Tuning a minibinder against a Lachnospiraceae SufBD protein

The target is a SufBD protein from Lachnospiraceae, or possibly one domain of it. Its site is mostly helical, with tyrosines and aliphatic side chains set among positively charged lysines and arginines.

Target sequence: MEHMENLVSLLWSKDHNAGYAALKRLEELSGESDAVYLYTDRFAEMLDSKSSYVRNRGLLLLAENAQWDEERKMDRILDKYLLHIEDEKPVTARQCIGGLKKMISARPEWIPRIKRALLAADTEKYKESMRGLVEKDIADVLRVIGEN

The starting minibinder, 64 residues long: SEERRRELRAAYRELMRLLREAGDQEMQAFVQQEYKSRELSEEDLLLFIEYEMEEVREELRRRR

Predicted structure:
């Protein structure tokens, strides 16, 4: 019998194997029901971590569980999520931006806030090699917004 | 071009080797997804891979 609290605790692990295995399992469970959504505030706390891997795991699970947000927890969390469009690690920023498609699908009324954050994003801080990729991801989400 | 594709494959293999040495299964999964998706141009994908190789090499140096 899989223990939900144990999986969530492993998300903080510096052991990449354990942390990743827990993330994958929780993503699977998030697709099946709202059981993981109960931990949404824990995922929001992960966004403050000094570990980019912990931040990334939190961002992914927040986006995956936006579909279950009947209690509207994400209304108060969204601004914190959006700060990571400019995450110090380019990979984490790109994962944050990619998750916005799930956020938009779950709740289109967030589009004005998401669009403002994307348009305001400062990508000049990234090395030239990664700046273009982050900007491409931003443009892709803006294109999705414009198509609807 | 065939030369560009060969360069890309070699860079991908080297990055994956370095990430295995670092024990970084999470980044391995992300890099593999980017490589397989074909969403990035070959040039952009090579830039991404080279950036991540620099990052993991620096991380491995810090552990020594």
């Amino acid at each position: 019998m899989e223990h939900m609290e144990n999986l969530v605790s492993l998300l903080w692990s510096k052991d990449h194997n354990a942390g990743y295995a827990a993330l994958k399992r929780l993503e699977e469970l998030s697709g099946e029901s709202d059981a993981v959504y109960l931990y949404t505030d824990r995922f929001a706390e992960m966004l403050d971590s000094k570990s980019s891997y912990v931040r990334n795991r939190g961002l992914l699970l927040l986006a995956e569980n936006a579909q279950w947000d009947e209690e509207r927890k994400m209304d108060r969390i969204l601004d914190k999520y959006l700060l990571h469009i400019e995450d110090e690690k380019p990979v984490t920023a790109r994962q944050c931006i990619g998750g916005l498609k799930k956020m938009i699908s779950a709740r289109p009324e967030w589009i004005p806030r998401i669009k403002r954050a994307l348009l305001a994003a400062d990508t000049e801080k990234y090395k030239e090699s990664m700046r273009g990729l982050v900007e491409k991801d931003i443009a892709d989400v803006l294109r999705v917004i414009g198509e609807n | 071009s065939e030369e560009r594709r060969r360069e890309l494959r070699a860079a991908y293999r080297e990055l994956m080797r370095l990430l295995r040495e670092a024990g970084d299964q999470e980044m391995q999964a992300f890099v593999q997804q980017e490589y397989k998706s074909r969403e990035l141009s070959e040039e952009d994908l090579l830039l991404f891979i080279e950036y991540e190789m620099e990052e993991v090499r620096e991380e491995l140096r810090r552990r020594r």

All structures and binding effects here are predictions rather than measurements, and they may be mistaken.

The binder's second helix and the loop before it face target H16, Y20, Y53, R57, V91, R94 and Q95. Its third helix covers target P90, M130 and L133 and forms salt bridges with K89, K127 and K136. Each mutant is made from the running best, initially the starting design, and compared with it.

The first mutant, E26L in the second helix, is a far poorer predicted binder. The glutamate lies against target Y20 and Y53 and pairs with target R57. Leucine offers a hydrophobic surface but no charge for the arginine, which may be why the mutant cannot be placed reliably on the target.

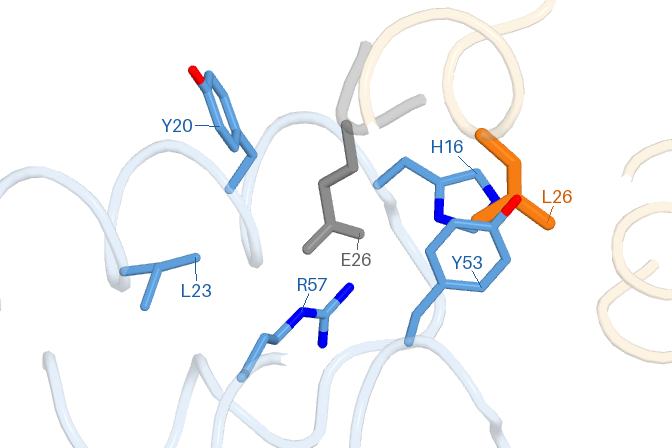
E26L laid onto the earlier pose, with the old side chain gray, the new one orange, and target residues including Y20, Y53 and R57 blue. Throughout, dashed lines are the polar contacts of just the one model drawn; only those that persist from model to model count as bonds in the text.

With E26H at the same position, computed binding goes down. Histidine stays against target Y20 and hydrogen bonds to Q95, but gives up Y53 and the R57 salt bridge. Binder D24 and A29 also lose their packing on target H16 and Y20, respectively. The new hydrogen bond apparently cannot repay these losses.

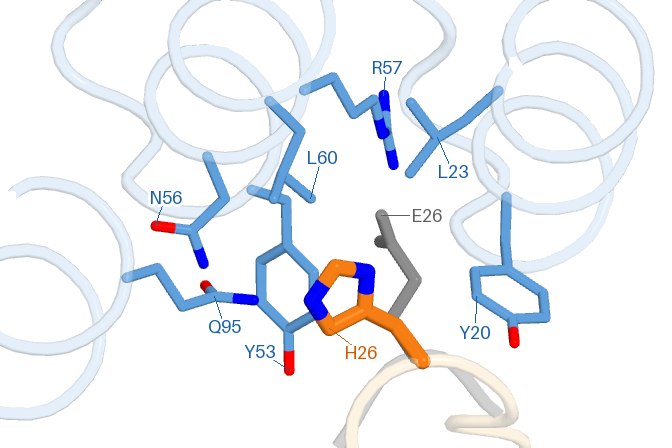
E26H among target Y20, Y53, R57 and Q95.

A29V, further along the second helix, is predicted to be harmful. Both alanine and valine rest on target Y20, so the contacts do not explain the result. Valine's branched side chain generally suits a helix less well, which could contribute.

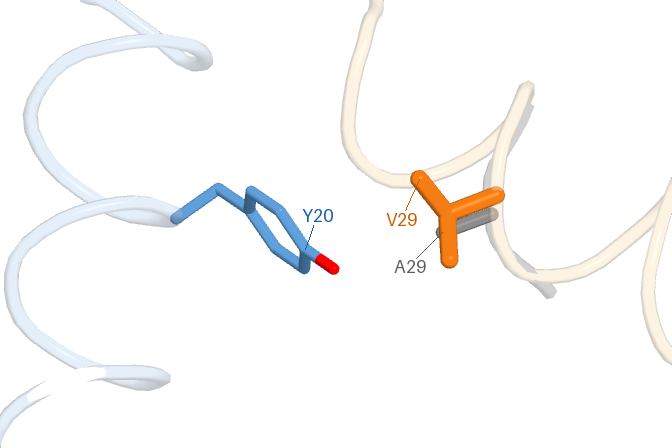
A29V beside target Y20.

Combining E26M and E34L in the second helix makes the design much less likely to bind, by the model. The glutamates pair with target R57 and R94, respectively, and their uncharged replacements leave no dependable bound arrangement. Lost charge pairing is a plausible cause, though the blame cannot be divided between the substitutions.

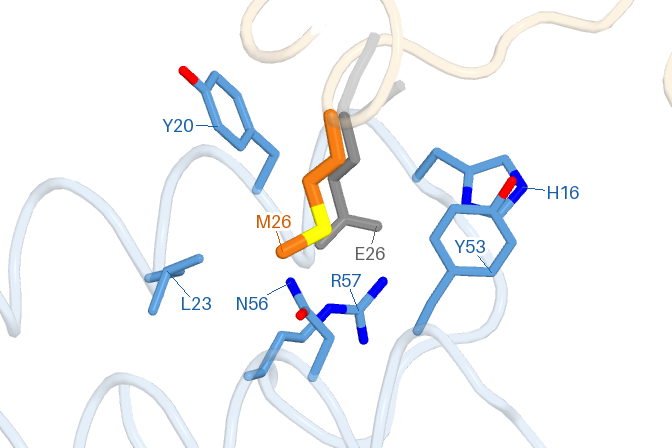
E26M laid onto the earlier pose, near target Y20, Y53 and R57.

D44F, in the third helix, sends computed binding sharply down. The aspartate touches target L133 and forms a salt bridge with K136. Phenylalanine might seem a good partner for the leucine, but the binder's placement becomes uncertain, suggesting that this spot favors an acid or cannot house a ring.

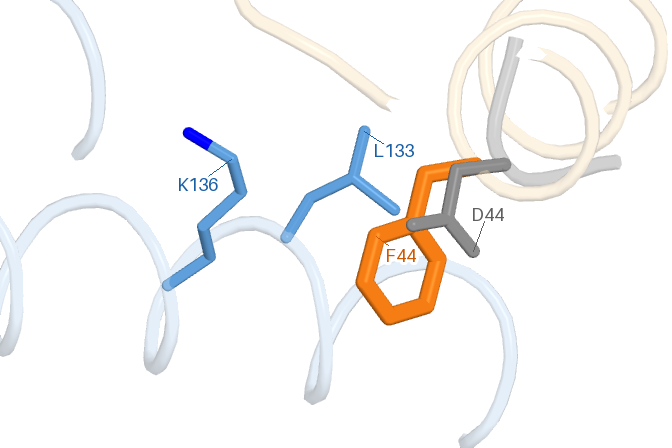
D44F with target L133 and K136.

F30I, in the second helix, gives a better predicted binder. Phenylalanine contacts target V91 and Q95, whereas isoleucine keeps only V91. A compact aliphatic group may fit the valine more comfortably without pressing a ring against the polar glutamine. This mutant becomes the running best.

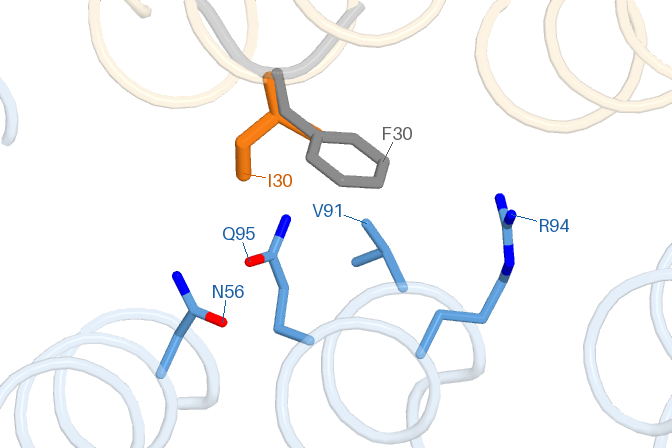
F30I near target N56, V91, R94 and Q95.

On that background, M27N in the second helix is predicted to be very harmful. Methionine only grazes target Y53 and V91. Asparagine hydrogen bonds to Y53, and binder Q25 picks up packing on target Y20, so the contacts give no reason for the drop. The methionine may support the binder's own fold, or a polar group may be costly to bury here.

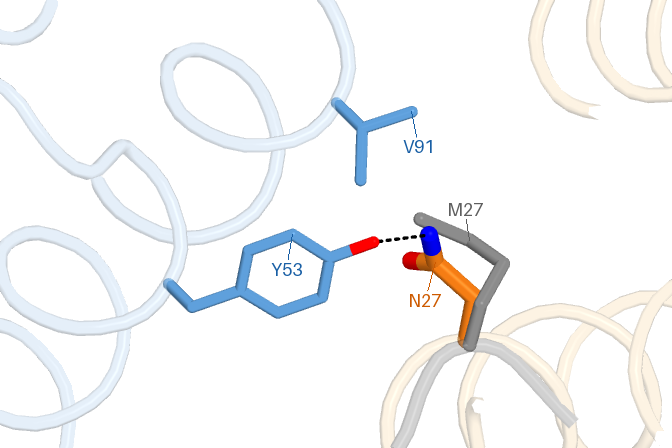
M27N with target Y53 and V91.

The mutant pairing M27V in the second helix with Y51D in the third is a much poorer predicted binder. Beyond the methionine's light touch, it gives up a tyrosine that lies against target P90, K127 and M130, and no convincing complex emerges. Aspartate is an unlikely substitute for that broad ring, but the valine could also be responsible.

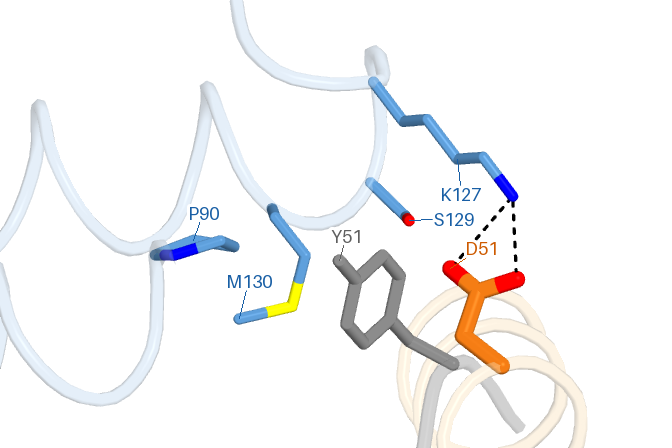
Y51D with target P90, K127, S129 and M130.

D24N, in the loop before the second helix, leaves computed binding about level. The similarly sized amide keeps the packing on target H16 and the hydrogen bond to Y53, suggesting that the charge is dispensable. Its own packing on Y53 fades, while binder M27 settles against target Y53 and V91 and binder E26 hydrogen bonds to target H16. The running best is unchanged.

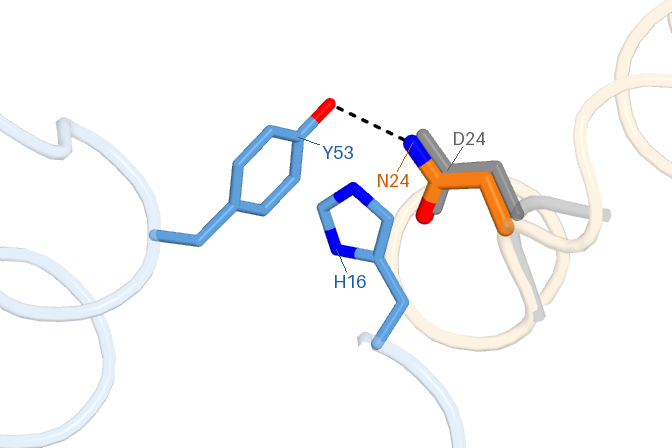
D24N beside target H16 and Y53.

With E52D and E55S together in the third helix, the design is far less likely to bind, by the model. Either acid at position 52 merely brushes target V91, but serine at 55 loses the salt bridge to target K89. Binder D24 also slips off target H16. The missing charge pair is a reasonable suspect, although neither substitution is tested alone.

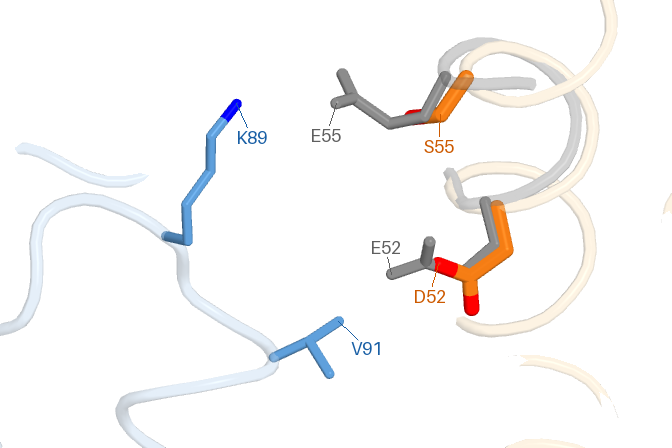
E52D and E55S with target K89 and V91.

Q25S, early in the second helix, is predicted to be harmless but brings no gain. In the running best, glutamine leans on target N17, and serine hydrogen bonds to that residue instead. One polar contact seems to stand in for the other, and the substitution is not kept.

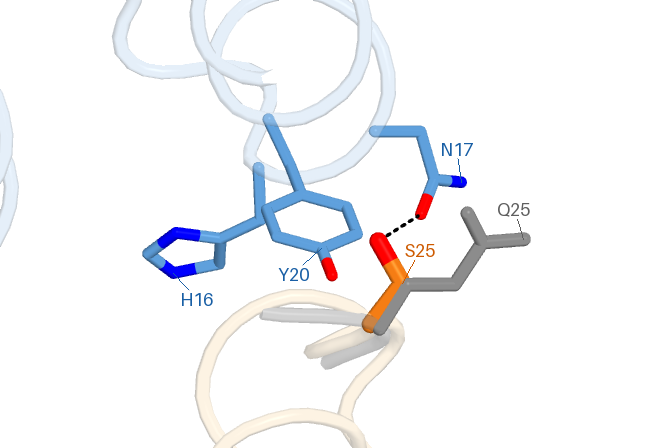
Q25S near target H16, N17 and Y20.

Back in the loop, D24E makes computed binding fall steeply. Glutamate retains the packing on target H16 and the hydrogen bond to Y53, and adds a hydrogen bond to H16. It loses packing on Y53, but so does the tolerated asparagine. The likelier problem is length, since an extra methylene may strain the loop.

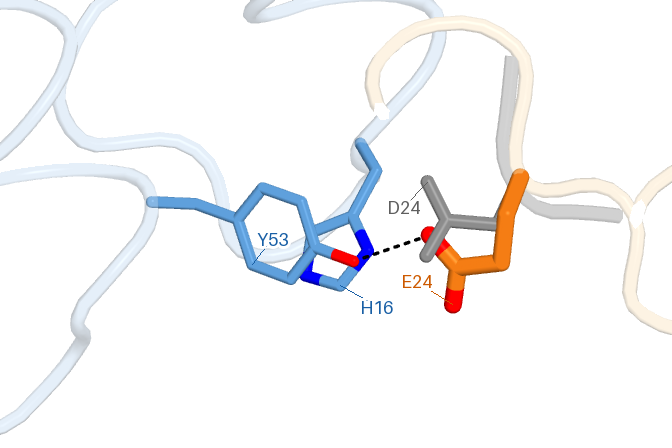
D24E beside target H16 and Y53.

E26G in the second helix plus E55D in the third yields a far poorer predicted binder. Glycine removes the side chain that meets target Y20, Y53 and R57 and may loosen the helix, while aspartate shortens the reach toward target K89. Either could explain why the mutant has no well-defined position on the target.

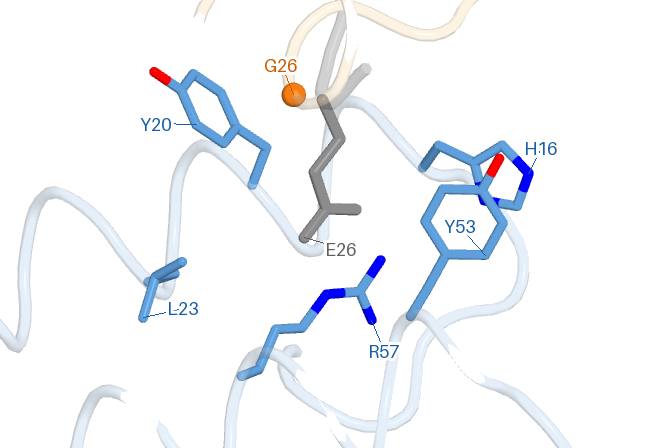
E26G with target H16, Y20, Y53 and R57.

E34H, in the second helix, is predicted to be strongly harmful. The salt bridge to target R94 gives way to a glancing contact. Histidine is mostly neutral, so this single substitution suggests that the arginine needs a negative partner.

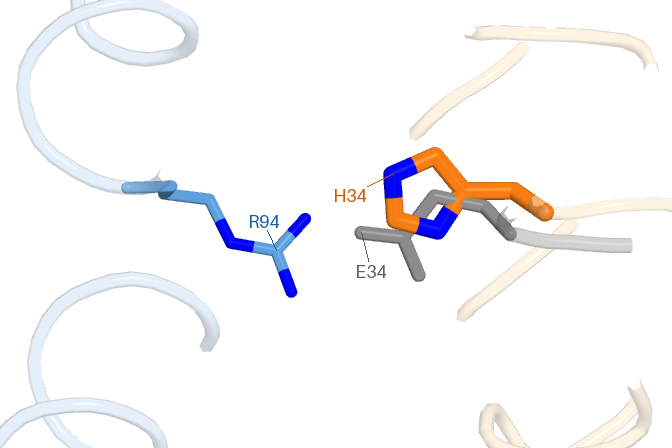
E34H beside target R94.

The third-helix mutant L47H is about as likely to bind as the running best, by the model. Both side chains sit against target S129, a small polar residue that seems to accept either. Elsewhere, binder F48 loses target M130, while binder M27 gains target Y53 and the binder's Q25 backbone hydrogen bonds to target N17. The leucine stays.

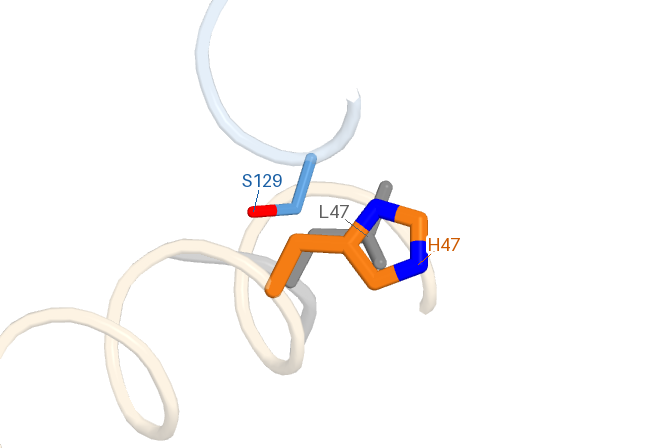
L47H beside target S129.

When the loop substitution D24N is combined with D44E in the third helix, computed binding goes up. Asparagine preserves the contacts with target H16 and Y53. In the running best, binder D44 touches target L133 but no longer pairs with K136; glutamate packs against both and restores the salt bridge. Binder Q25, E26 and M27 also gain contacts with target Y20, H16 and Y53, respectively. Since D24N alone changes little, the longer acid probably supplies the gain, though the two may cooperate. Both are carried forward.

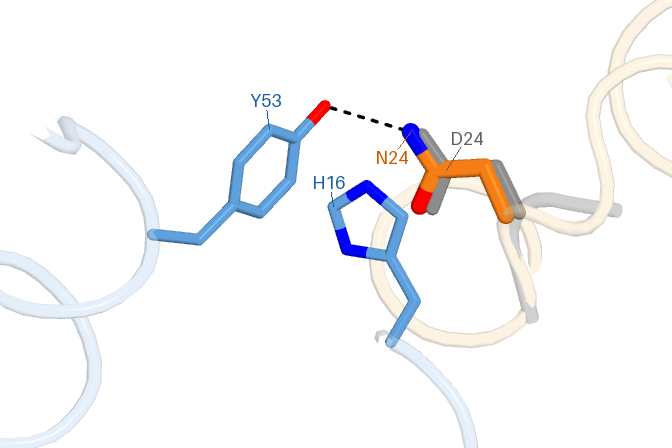
D24N with target H16 and Y53.

Q25A in the second helix, together with L40F in the loop that follows it, gives a much poorer predicted binder. Alanine loses the glutamine's packing on target Y20 and makes a backbone hydrogen bond to N17. Phenylalanine keeps the leucine's contacts with target L133 and K136 and also reaches R94. Lost packing or crowding near the arginine could be at fault, but the effects cannot be separated.

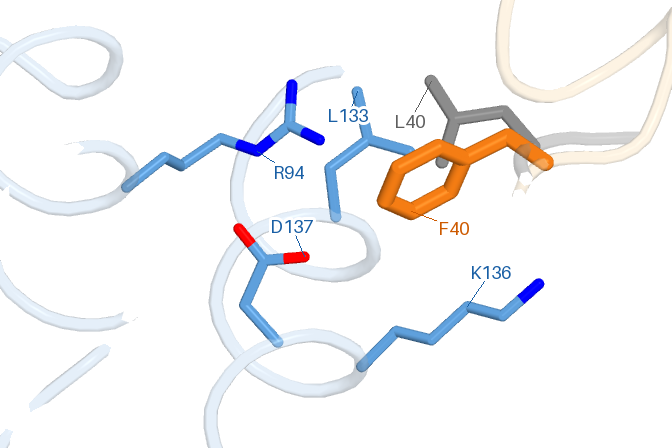
L40F among target R94, L133, K136 and D137.

L19Y, in the first helix, is predicted to be harmless, with no real benefit. Neither side chain makes lasting contact with the target, which fits the lack of change, and the tyrosine is not adopted.

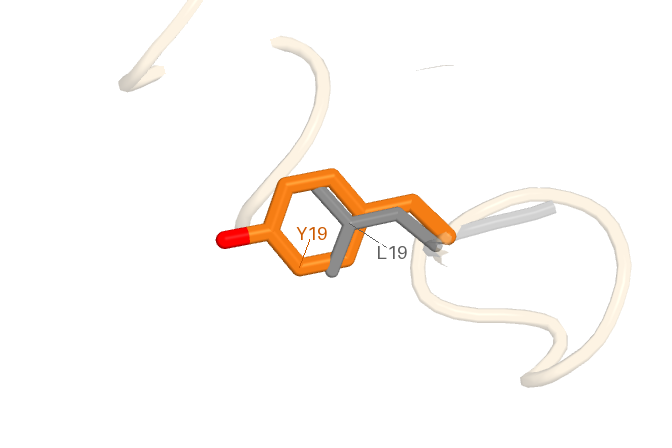
L19Y, with no target residue near enough to draw.

E39Y, in the loop between the second and third helices, makes the design more likely to bind, by the model. Glutamate hardly reaches target K136. Tyrosine lies against target K136, D137 and D140, and hydrogen bonds to D137 and the K136 backbone. It probably helps both by covering more surface and by removing a negative charge near the target's aspartates. This substitution is kept.

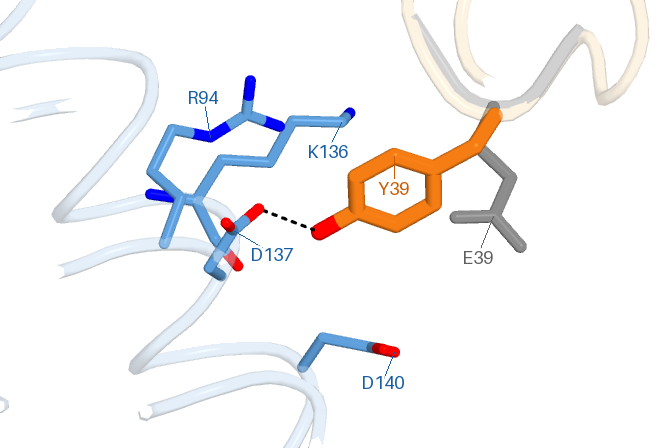
E39Y among target R94, K136, D137 and D140.

The best design overall carries D24N, F30I, E39Y and D44E. It is a far better predicted binder than the start, and its interface is modelled with confidence.

Final sequence: SEERRRELRAAYRELMRLLREAGNQEMQAIVQQEYKSRYLSEEELLLFIEYEMEEVREELRRRR

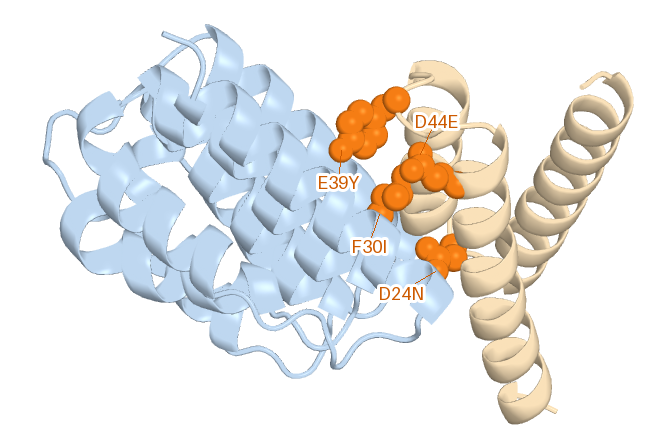
The whole final complex, with the target pale blue, the binder pale orange and the substituted side chains as orange spheres.

Against this target, the predictions favor acids that can reach its positive charges. Binder E26 should meet target R57 while lying against Y20 and Y53, binder E34 should meet target R94, and position 44 appears best served by a glutamate reaching target K136. Binder E55, opposite target K89, and binder Y51, over target P90 and M130, also look worth keeping, though that evidence comes only from paired substitutions.

Around these anchors, the predictions favor a compact hydrophobic residue at binder position 30 for target V91, and tyrosine at 39 for the patch around target D137. They prefer a short hydrogen-bonding side chain at 24, methionine at 27 and alanine at 29, while positions 19, 25 and 47 each tolerate the single substitution tried. They argue against trading the anchoring acids for uncharged residues, lengthening position 24 or putting asparagine at 27, even when the change adds a hydrogen bond.